Biochemist: This site on Aphanomyces glucosamine 6-phosphate N-acetyltransferase mixes greasy side chains with both kinds of charge. How does a 91-residue minibinder cover it while replacing the water its polar groups lose?

The target: MVVTWQFAGALSDLSVTTLYEIMQLRAKVFIVEQACVYLDLDGYDKACVHVIGTSATGGDAKIVAYARVLPPHTKGNSQQVPMIGRVVVAPEARGQGLASELMVKAMDVCTERWPQGGIAISAQVHLESFYSRLGFHTTSAEPYDDDGIMHIDMHRP

The starting binder: MTELEREIKEAVKELLELAEEKGEIGNYDFDDMDSLMAIIRLGPEKMDEESLQGALALVSKNISEFSEEVNEKHERIKELLEELIEERRRR

Predicted complex (target, then binder):
């Protein structure tokens, strides 16, 4: 599968169609597939960097991977470093290493734009090993419940 | 939920329990966990064929990072998923 990577520095840089496809992918996985009722559109999408992976497999371009990068201070003074979140791969594109590639692209955005302080994530506990292989280390003392799914905080220097 | 769908859900629960017991949960990639958790959380009865095919692709991989016992569970789940997909295509 050949994936083309695009970056948009604000929600307003996205076409309506691209925005719809991003939100459709997020809803399909985070709400429907994970069976989790929560407000995915949490107000932080407007000024984040959108990392978008598109595949033309089957003739029509389709978004198959997505993450958002929250600049430092997006969530207030307690957020001193960029945060990567909403990491998702479309079900039909799974099993091809796209999640790792997506994370590398998102991490590159973070280190290029904010080269000091590292990168933070709030990760589902069962993904700790995946993020650890990318250089993240757990910083929270105990897992915590976030919308019914146990999470840990992780940081990559 | 049919008996086949119930069996798939229970088989995935048993797989994850075994993999955790053996310290092998971390060997699943990001996508693997999303596919397995879809079966647990949403249920195979509510998954579309695309999502079932994703789970099938996961358990069909030759994964040298897993013990023989875990891979036997993968093969069982593969057979059950193949049966479910075939059953739905026939109505």
């Amino acid at each position: 599968m050949v994936v083309t990577w695009q970056f948009a520095g604000a929600l307003s840089d996205l076409s309506v169609t691209t925005l719809y496809e991003i939100m459709q992918l997020r809803a399909k996985v985070f709400i429907v597939e994970q069976a989790c009722v929560y407000l995915d559109l949490d107000g932080y999408d407007k000024a984040c960097v959108h990392v978008i992976g598109t595949s033309a497999t089957g003739g029509d371009a389709k978004i198959v991977a997505y993450a958002r990068v929250l600049p430092p201070h997006t969530k207030g003074n307690s957020q001193q470093v960029p945060m990567i979140g909403r990491v998702v791969v479309a079900p039909e594109a799974r099993g091809q290493g796209l999640a790792s590639e997506l994370m590398v692209k998102a991490m590159d955005v973070c280190t290029e734009r904010w080269p000091q302080g590292g990168i933070a994530i709030s990760a589902q506990v069962h993904l700790e090993s995946f993020y650890s292989r990318l250089g993240f280390h757990t910083t929270s003392a105990e897992p915590y419940d976030d919308d019914g799914i146990m999470h840990i905080d992780m940081h990559r220097p | 939920m049919t008996e086949l769908e119930r069996e798939i859900k229970e088989a995935v629960k048993e797989l994850l329990e075994l993999a955790e017991e053996k310290g092998e949960i971390g060997n699943y990639d990001f996508d693997d966990m999303d596919s397995l958790m879809a079966i647990i959380r949403l249920g195979p009865e509510k998954m579309d064929e695309e999502s079932l095919q994703g789970a099938l692709a996961l358990v069909s991989k030759n994964i040298s990072e897993f013990s023989e016992e875990v891979n036997e569970k993968h093969e069982r789940i593969k057979e059950l998923l193949e049966e479910l997909i075939e059953e739905r295509r026939r109505r």

Structural biologist: We can compare each mutant with its parent, the best design so far. All structures and outcomes here are computed predictions about the interface, not measurements.

Biochemist: What does Leu58→Val do in the binder's third helix?

Structural biologist: Leu58 has no steady target contact. The model rates the mutant more likely to bind, so it becomes the parent. Valine makes no steady contact either; binder Lys61 now meets target Gly95, so the benefit may be indirect.

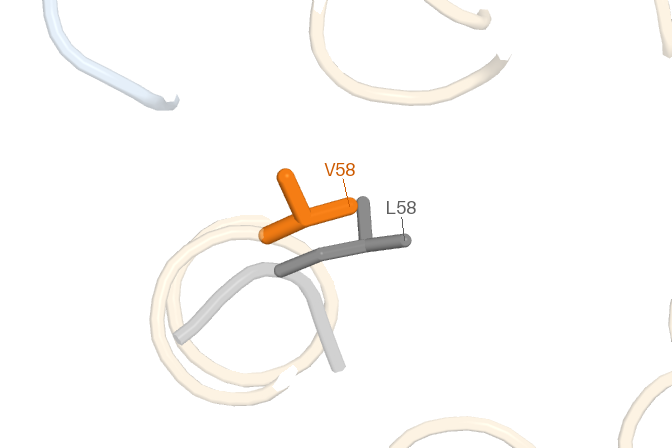
Leu58→Val, old side chain gray and new orange, with no target residue (otherwise blue) near enough to draw. Dashes in these pictures mark polar contacts in a single prediction; some don't hold up in repeat predictions, and the text doesn't count them.

Biochemist: And Arg41→Phe with Ala57→Leu?

Structural biologist: Arg41, in helix 2, rests against target Gln34 and Ile149; Ala57, in helix 3, grazes target Arg94. Predicted binding becomes less likely. Phenylalanine loses Ile149 and leucine adds no contact, though neither change is isolated.

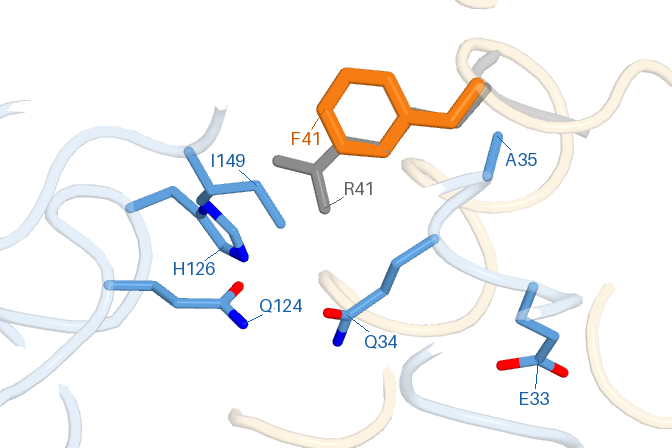
Arg41→Phe near target Gln34 and Ile149.

Biochemist: What about Asp34→Thr in helix 2?

Structural biologist: Asp34 forms a salt bridge with target Arg94. This mutant is more likely to bind, by the model, and is carried forward. Threonine lies against Arg94, while binder Arg41 and Ser51 gain hydrogen bonds to the target's Gln34 backbone and Glu33, respectively. Better seating may outweigh the lost bridge.

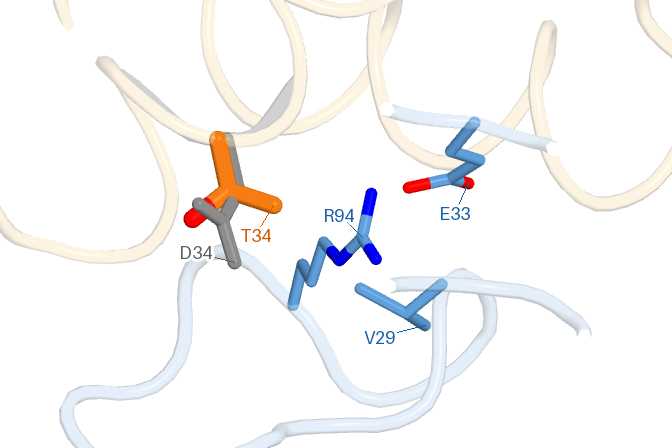
Asp34→Thr with target Val29, Glu33 and Arg94.

Biochemist: Phe30→Glu plus Leu42→Arg, both in helix 2?

Structural biologist: Phe30 nestles among target Val87, Ala99, Leu127 and Phe130; Leu42 touches target Val32 and Glu33. The model finds binding less likely. Glu30 loses Ala99, while Arg42 adds a hydrogen bond to Val32's backbone. Burying a charge is a plausible cost, but either change could be responsible.

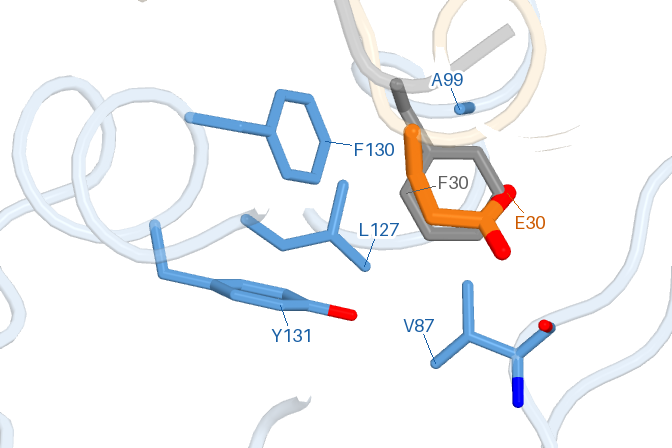
Phe30→Glu among target Val87, Ala99, Leu127 and Phe130.

Biochemist: And Phe30→Met alone?

Structural biologist: The ring occupies that same hydrophobic patch. With methionine, predicted binding is far less likely. All four partners remain, suggesting that the ring's shape and rigidity matter beyond greasiness.

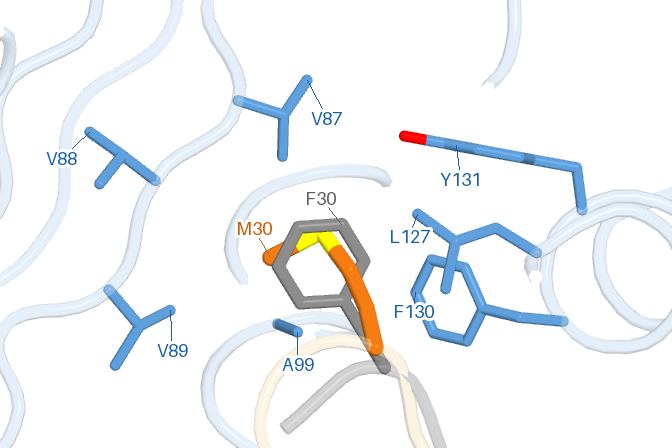
Phe30→Met among target Val87, Ala99, Leu127 and Phe130.

Biochemist: Next door, Asp31→Phe?

Structural biologist: Asp31 touches target Val89 and Arg94 and hydrogen-bonds to the target's Gly95 backbone. By the model, the mutant is much less likely to bind. Phenylalanine reaches more hydrophobic residues but forfeits that bond, apparently a poor trade.

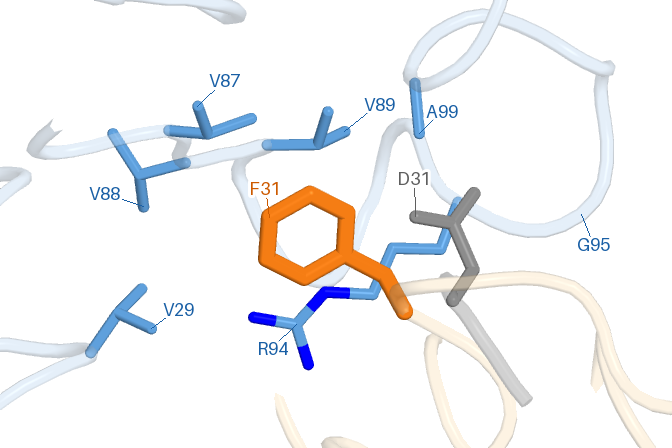
Asp31→Phe beside target Val89, Arg94 and Gly95.

Biochemist: How does Ser51→Asp fare in helix 3?

Structural biologist: Ser51 hydrogen-bonds to target Glu33. The computed chance of binding falls sharply. Aspartate only brushes target Pro91, and both salt bridges to target Lys28 disappear. Replacing a donor with an acid probably repels Glu33.

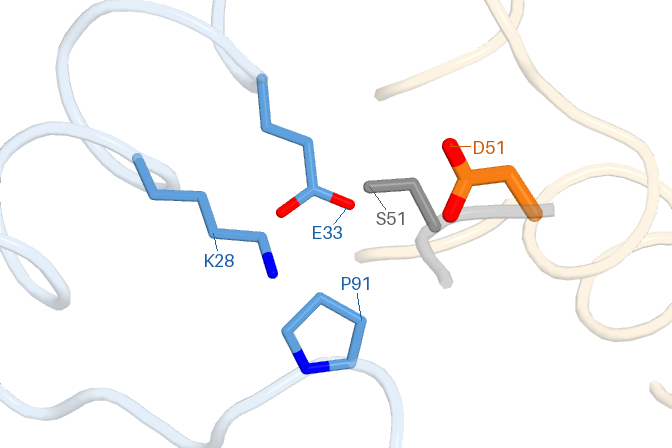
Ser51→Asp with target Lys28, Glu33 and Pro91.

Biochemist: What about Asp31→Trp?

Structural biologist: The parent's aspartate holds the target's Gly95 backbone. Binding is far less likely in the model, which cannot place this mutant reliably. Bulk and a lost hydrogen bond are possible causes.

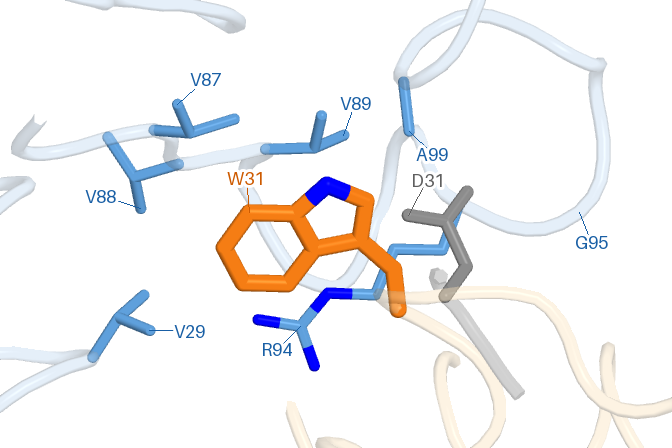
Asp31→Trp near target Val89, Arg94 and Gly95.

Biochemist: Met33→Tyr, in helix 2?

Structural biologist: Met33 lies against target His126 and Leu127. The mutant is predicted to be much less likely to bind. Tyrosine keeps only His126, and binder Gly26 loses its backbone bond to target Arg133. A flexible chain may fit here better than a ring.

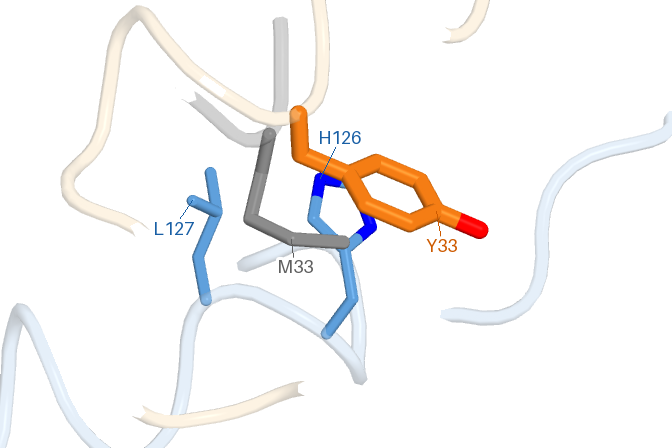
Met33→Tyr beside target His126 and Leu127.

Biochemist: And Ser35→Glu, along that helix?

Structural biologist: Ser35 hydrogen-bonds to target Arg94. Modelled binding becomes less likely. Glutamate forms a salt bridge with Arg94 but also approaches target Glu33, whose repulsion may outweigh the gain.

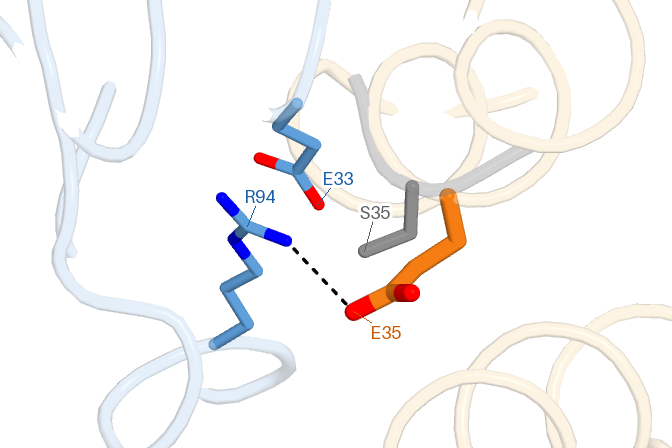
Ser35→Glu with target Glu33 and Arg94.

Biochemist: Arg41→Thr together with Glu50→Asp?

Structural biologist: Arg41 contacts target Gln34 and Ile149; Glu50, in helix 3, bridges target Lys28 and Lys62, near target Glu92. The model makes this pair far less likely to bind. Threonine only skims the surface, and aspartate loses Lys62. Both may be too short, though their effects cannot be separated.

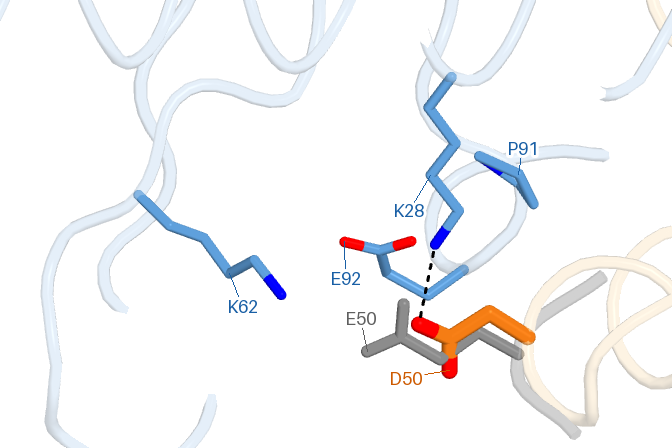
Glu50→Asp near target Lys28, Lys62 and Glu92.

Biochemist: What does Glu50→Trp do?

Structural biologist: Glu50 pairs with those two lysines. Its replacement lowers the predicted likelihood of binding. Tryptophan touches target Leu25, Lys28, Val29, Ala90 and Pro91 and hydrogen-bonds to target Glu92, but that seemingly cannot repay the lost salt bridges.

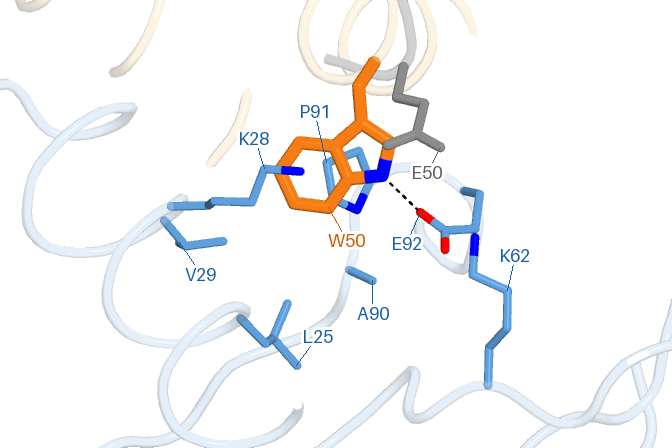
Glu50→Trp among target Leu25, Lys28, Lys62 and Glu92.

Biochemist: And Asp31→Asn?

Structural biologist: Asp31 sits by target Val89, Arg94 and Gly95. This mutant is far less likely to bind, by the model, and has no dependable placement. Asparagine is nearly the same size, so the charge itself probably matters.

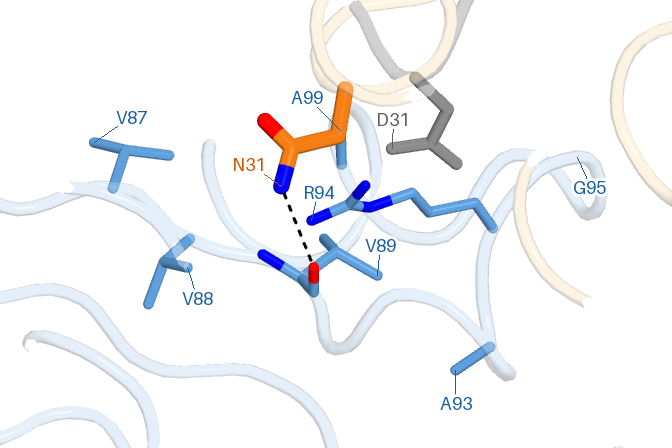
Asp31→Asn beside target Val89, Arg94 and Gly95.

Biochemist: How about Thr34→Ser?

Structural biologist: Thr34 leans on target Arg94. Binding comes out less likely in the prediction. Serine keeps that contact, but binder Glu50, Ser51 and Lys61 each lose one. Threonine's methyl group may help seat the binder.

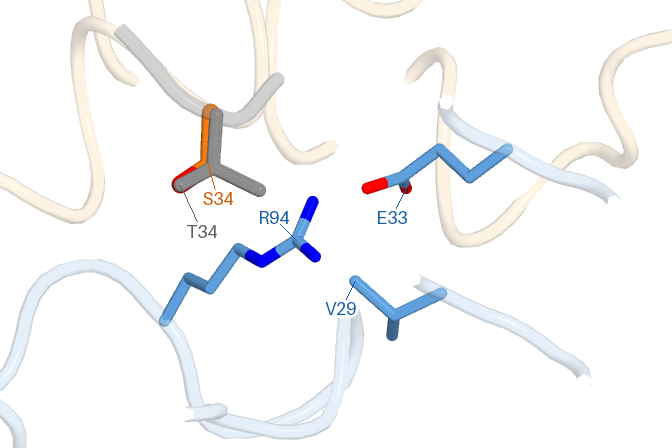
Thr34→Ser with target Val29, Glu33 and Arg94.

Biochemist: Tyr28→Phe with Asp29→Glu, in the loop before helix 2?

Structural biologist: Tyr28's backbone hydrogen-bonds to target Arg133; Asp29 grazes target Phe130 and Arg133. The model judges the mutant more likely to bind, making it the parent. Phe28 keeps the backbone bond, Glu29 forms a salt bridge with Arg133, and binder Val58 reaches target Arg94. Glutamate's extra length could explain this, but neither change appears alone.

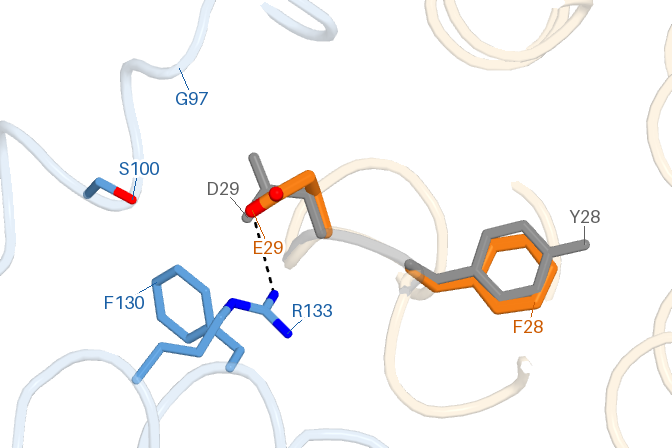
Tyr28→Phe and Asp29→Glu near target Phe130 and Arg133.

Biochemist: Asp48→Val, in the loop before helix 3?

Structural biologist: Asp48 pairs with target Lys28. The predicted chance of binding drops steeply, and no trustworthy arrangement emerges. Losing the salt bridge, or distorting the loop, may be why.

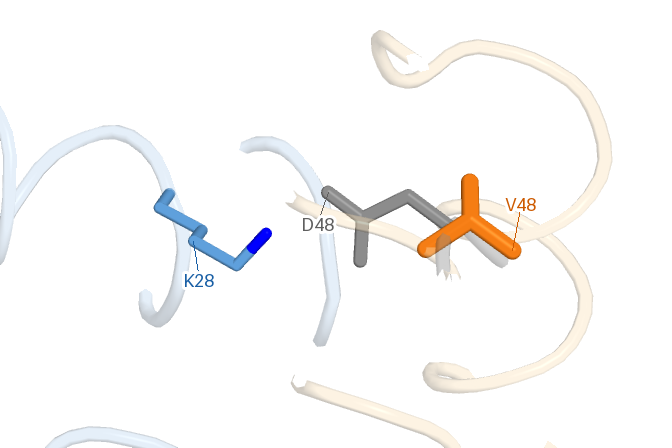
Asp48→Val laid onto the parent's pose, beside target Lys28.

Biochemist: What about Arg41→Leu with Glu50→Gly?

Structural biologist: Arg41 holds target Gln34 and Ile149, and Glu50 the two target lysines. This mutant is less likely to bind, by the model. Leucine touches only Gln34, without the backbone bond, and glycine makes no salt bridges. Either loss could matter.

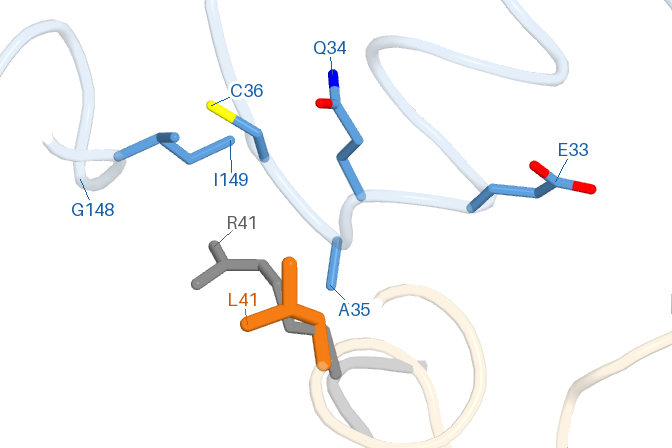
Arg41→Leu near target Gln34 and Ile149.

Biochemist: And Phe30→Ile with Val58→Tyr?

Structural biologist: Phe30 fills the hydrophobic patch, and Val58 touches target Arg94. Modelled binding is much less likely. Isoleucine keeps the patch contacts and adds target Tyr131, Tyr58 merely brushes target Gly95, and binder Phe28 and Glu29 lose their bonds to target Arg133. Either change might unsettle the fit.

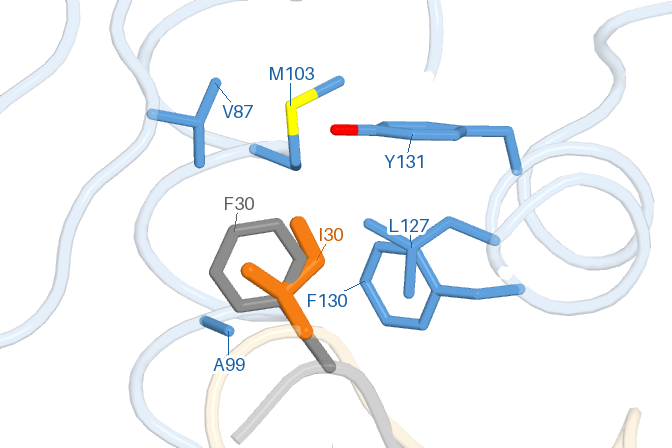
Phe30→Ile among target Val87, Leu127, Phe130 and Tyr131.

Biochemist: Which design is best overall?

Structural biologist: The one carrying Leu58→Val, Asp34→Thr, Tyr28→Phe and Asp29→Glu. The model is confident of its interface and rates it far more likely to bind than the start.

Its sequence: MTELEREIKEAVKELLELAEEKGEIGNFEFDDMTSLMAIIRLGPEKMDEESLQGALAVVSKNISEFSEEVNEKHERIKELLEELIEERRRR

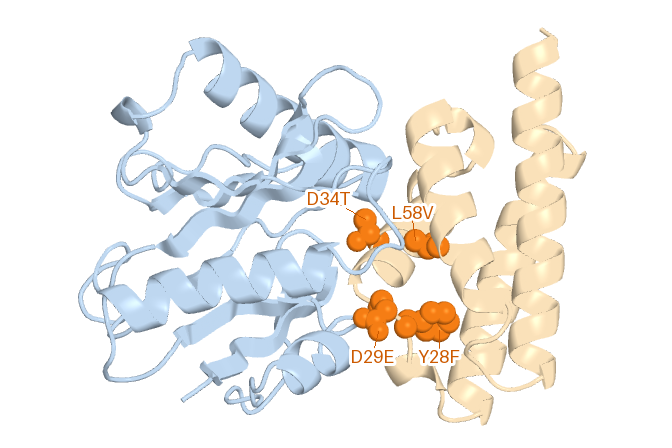
The final complex, target pale blue and binder pale orange, with side chains that differ from the start as orange spheres.

Biochemist: So what does this target want from a binder?

Structural biologist: In helix 2, the predictions favor phenylalanine at 30 for the hydrophobic patch, aspartate at 31 for the target's Gly95 backbone, and flexible methionine at 33. Threonine at 34 and serine at 35 suit target Arg94. Further along, they favor acids at 48 and 50 facing the target's lysines, a small hydrogen-bond donor at 51 for target Glu33, and valine at 58. Support for binder Phe28, Glu29 and Arg41 comes only from paired changes.

They disfavor acids beside target Glu33, a neutral amide at 31, and large rings at 31, 33 or 50, even where a ring touches more of the target.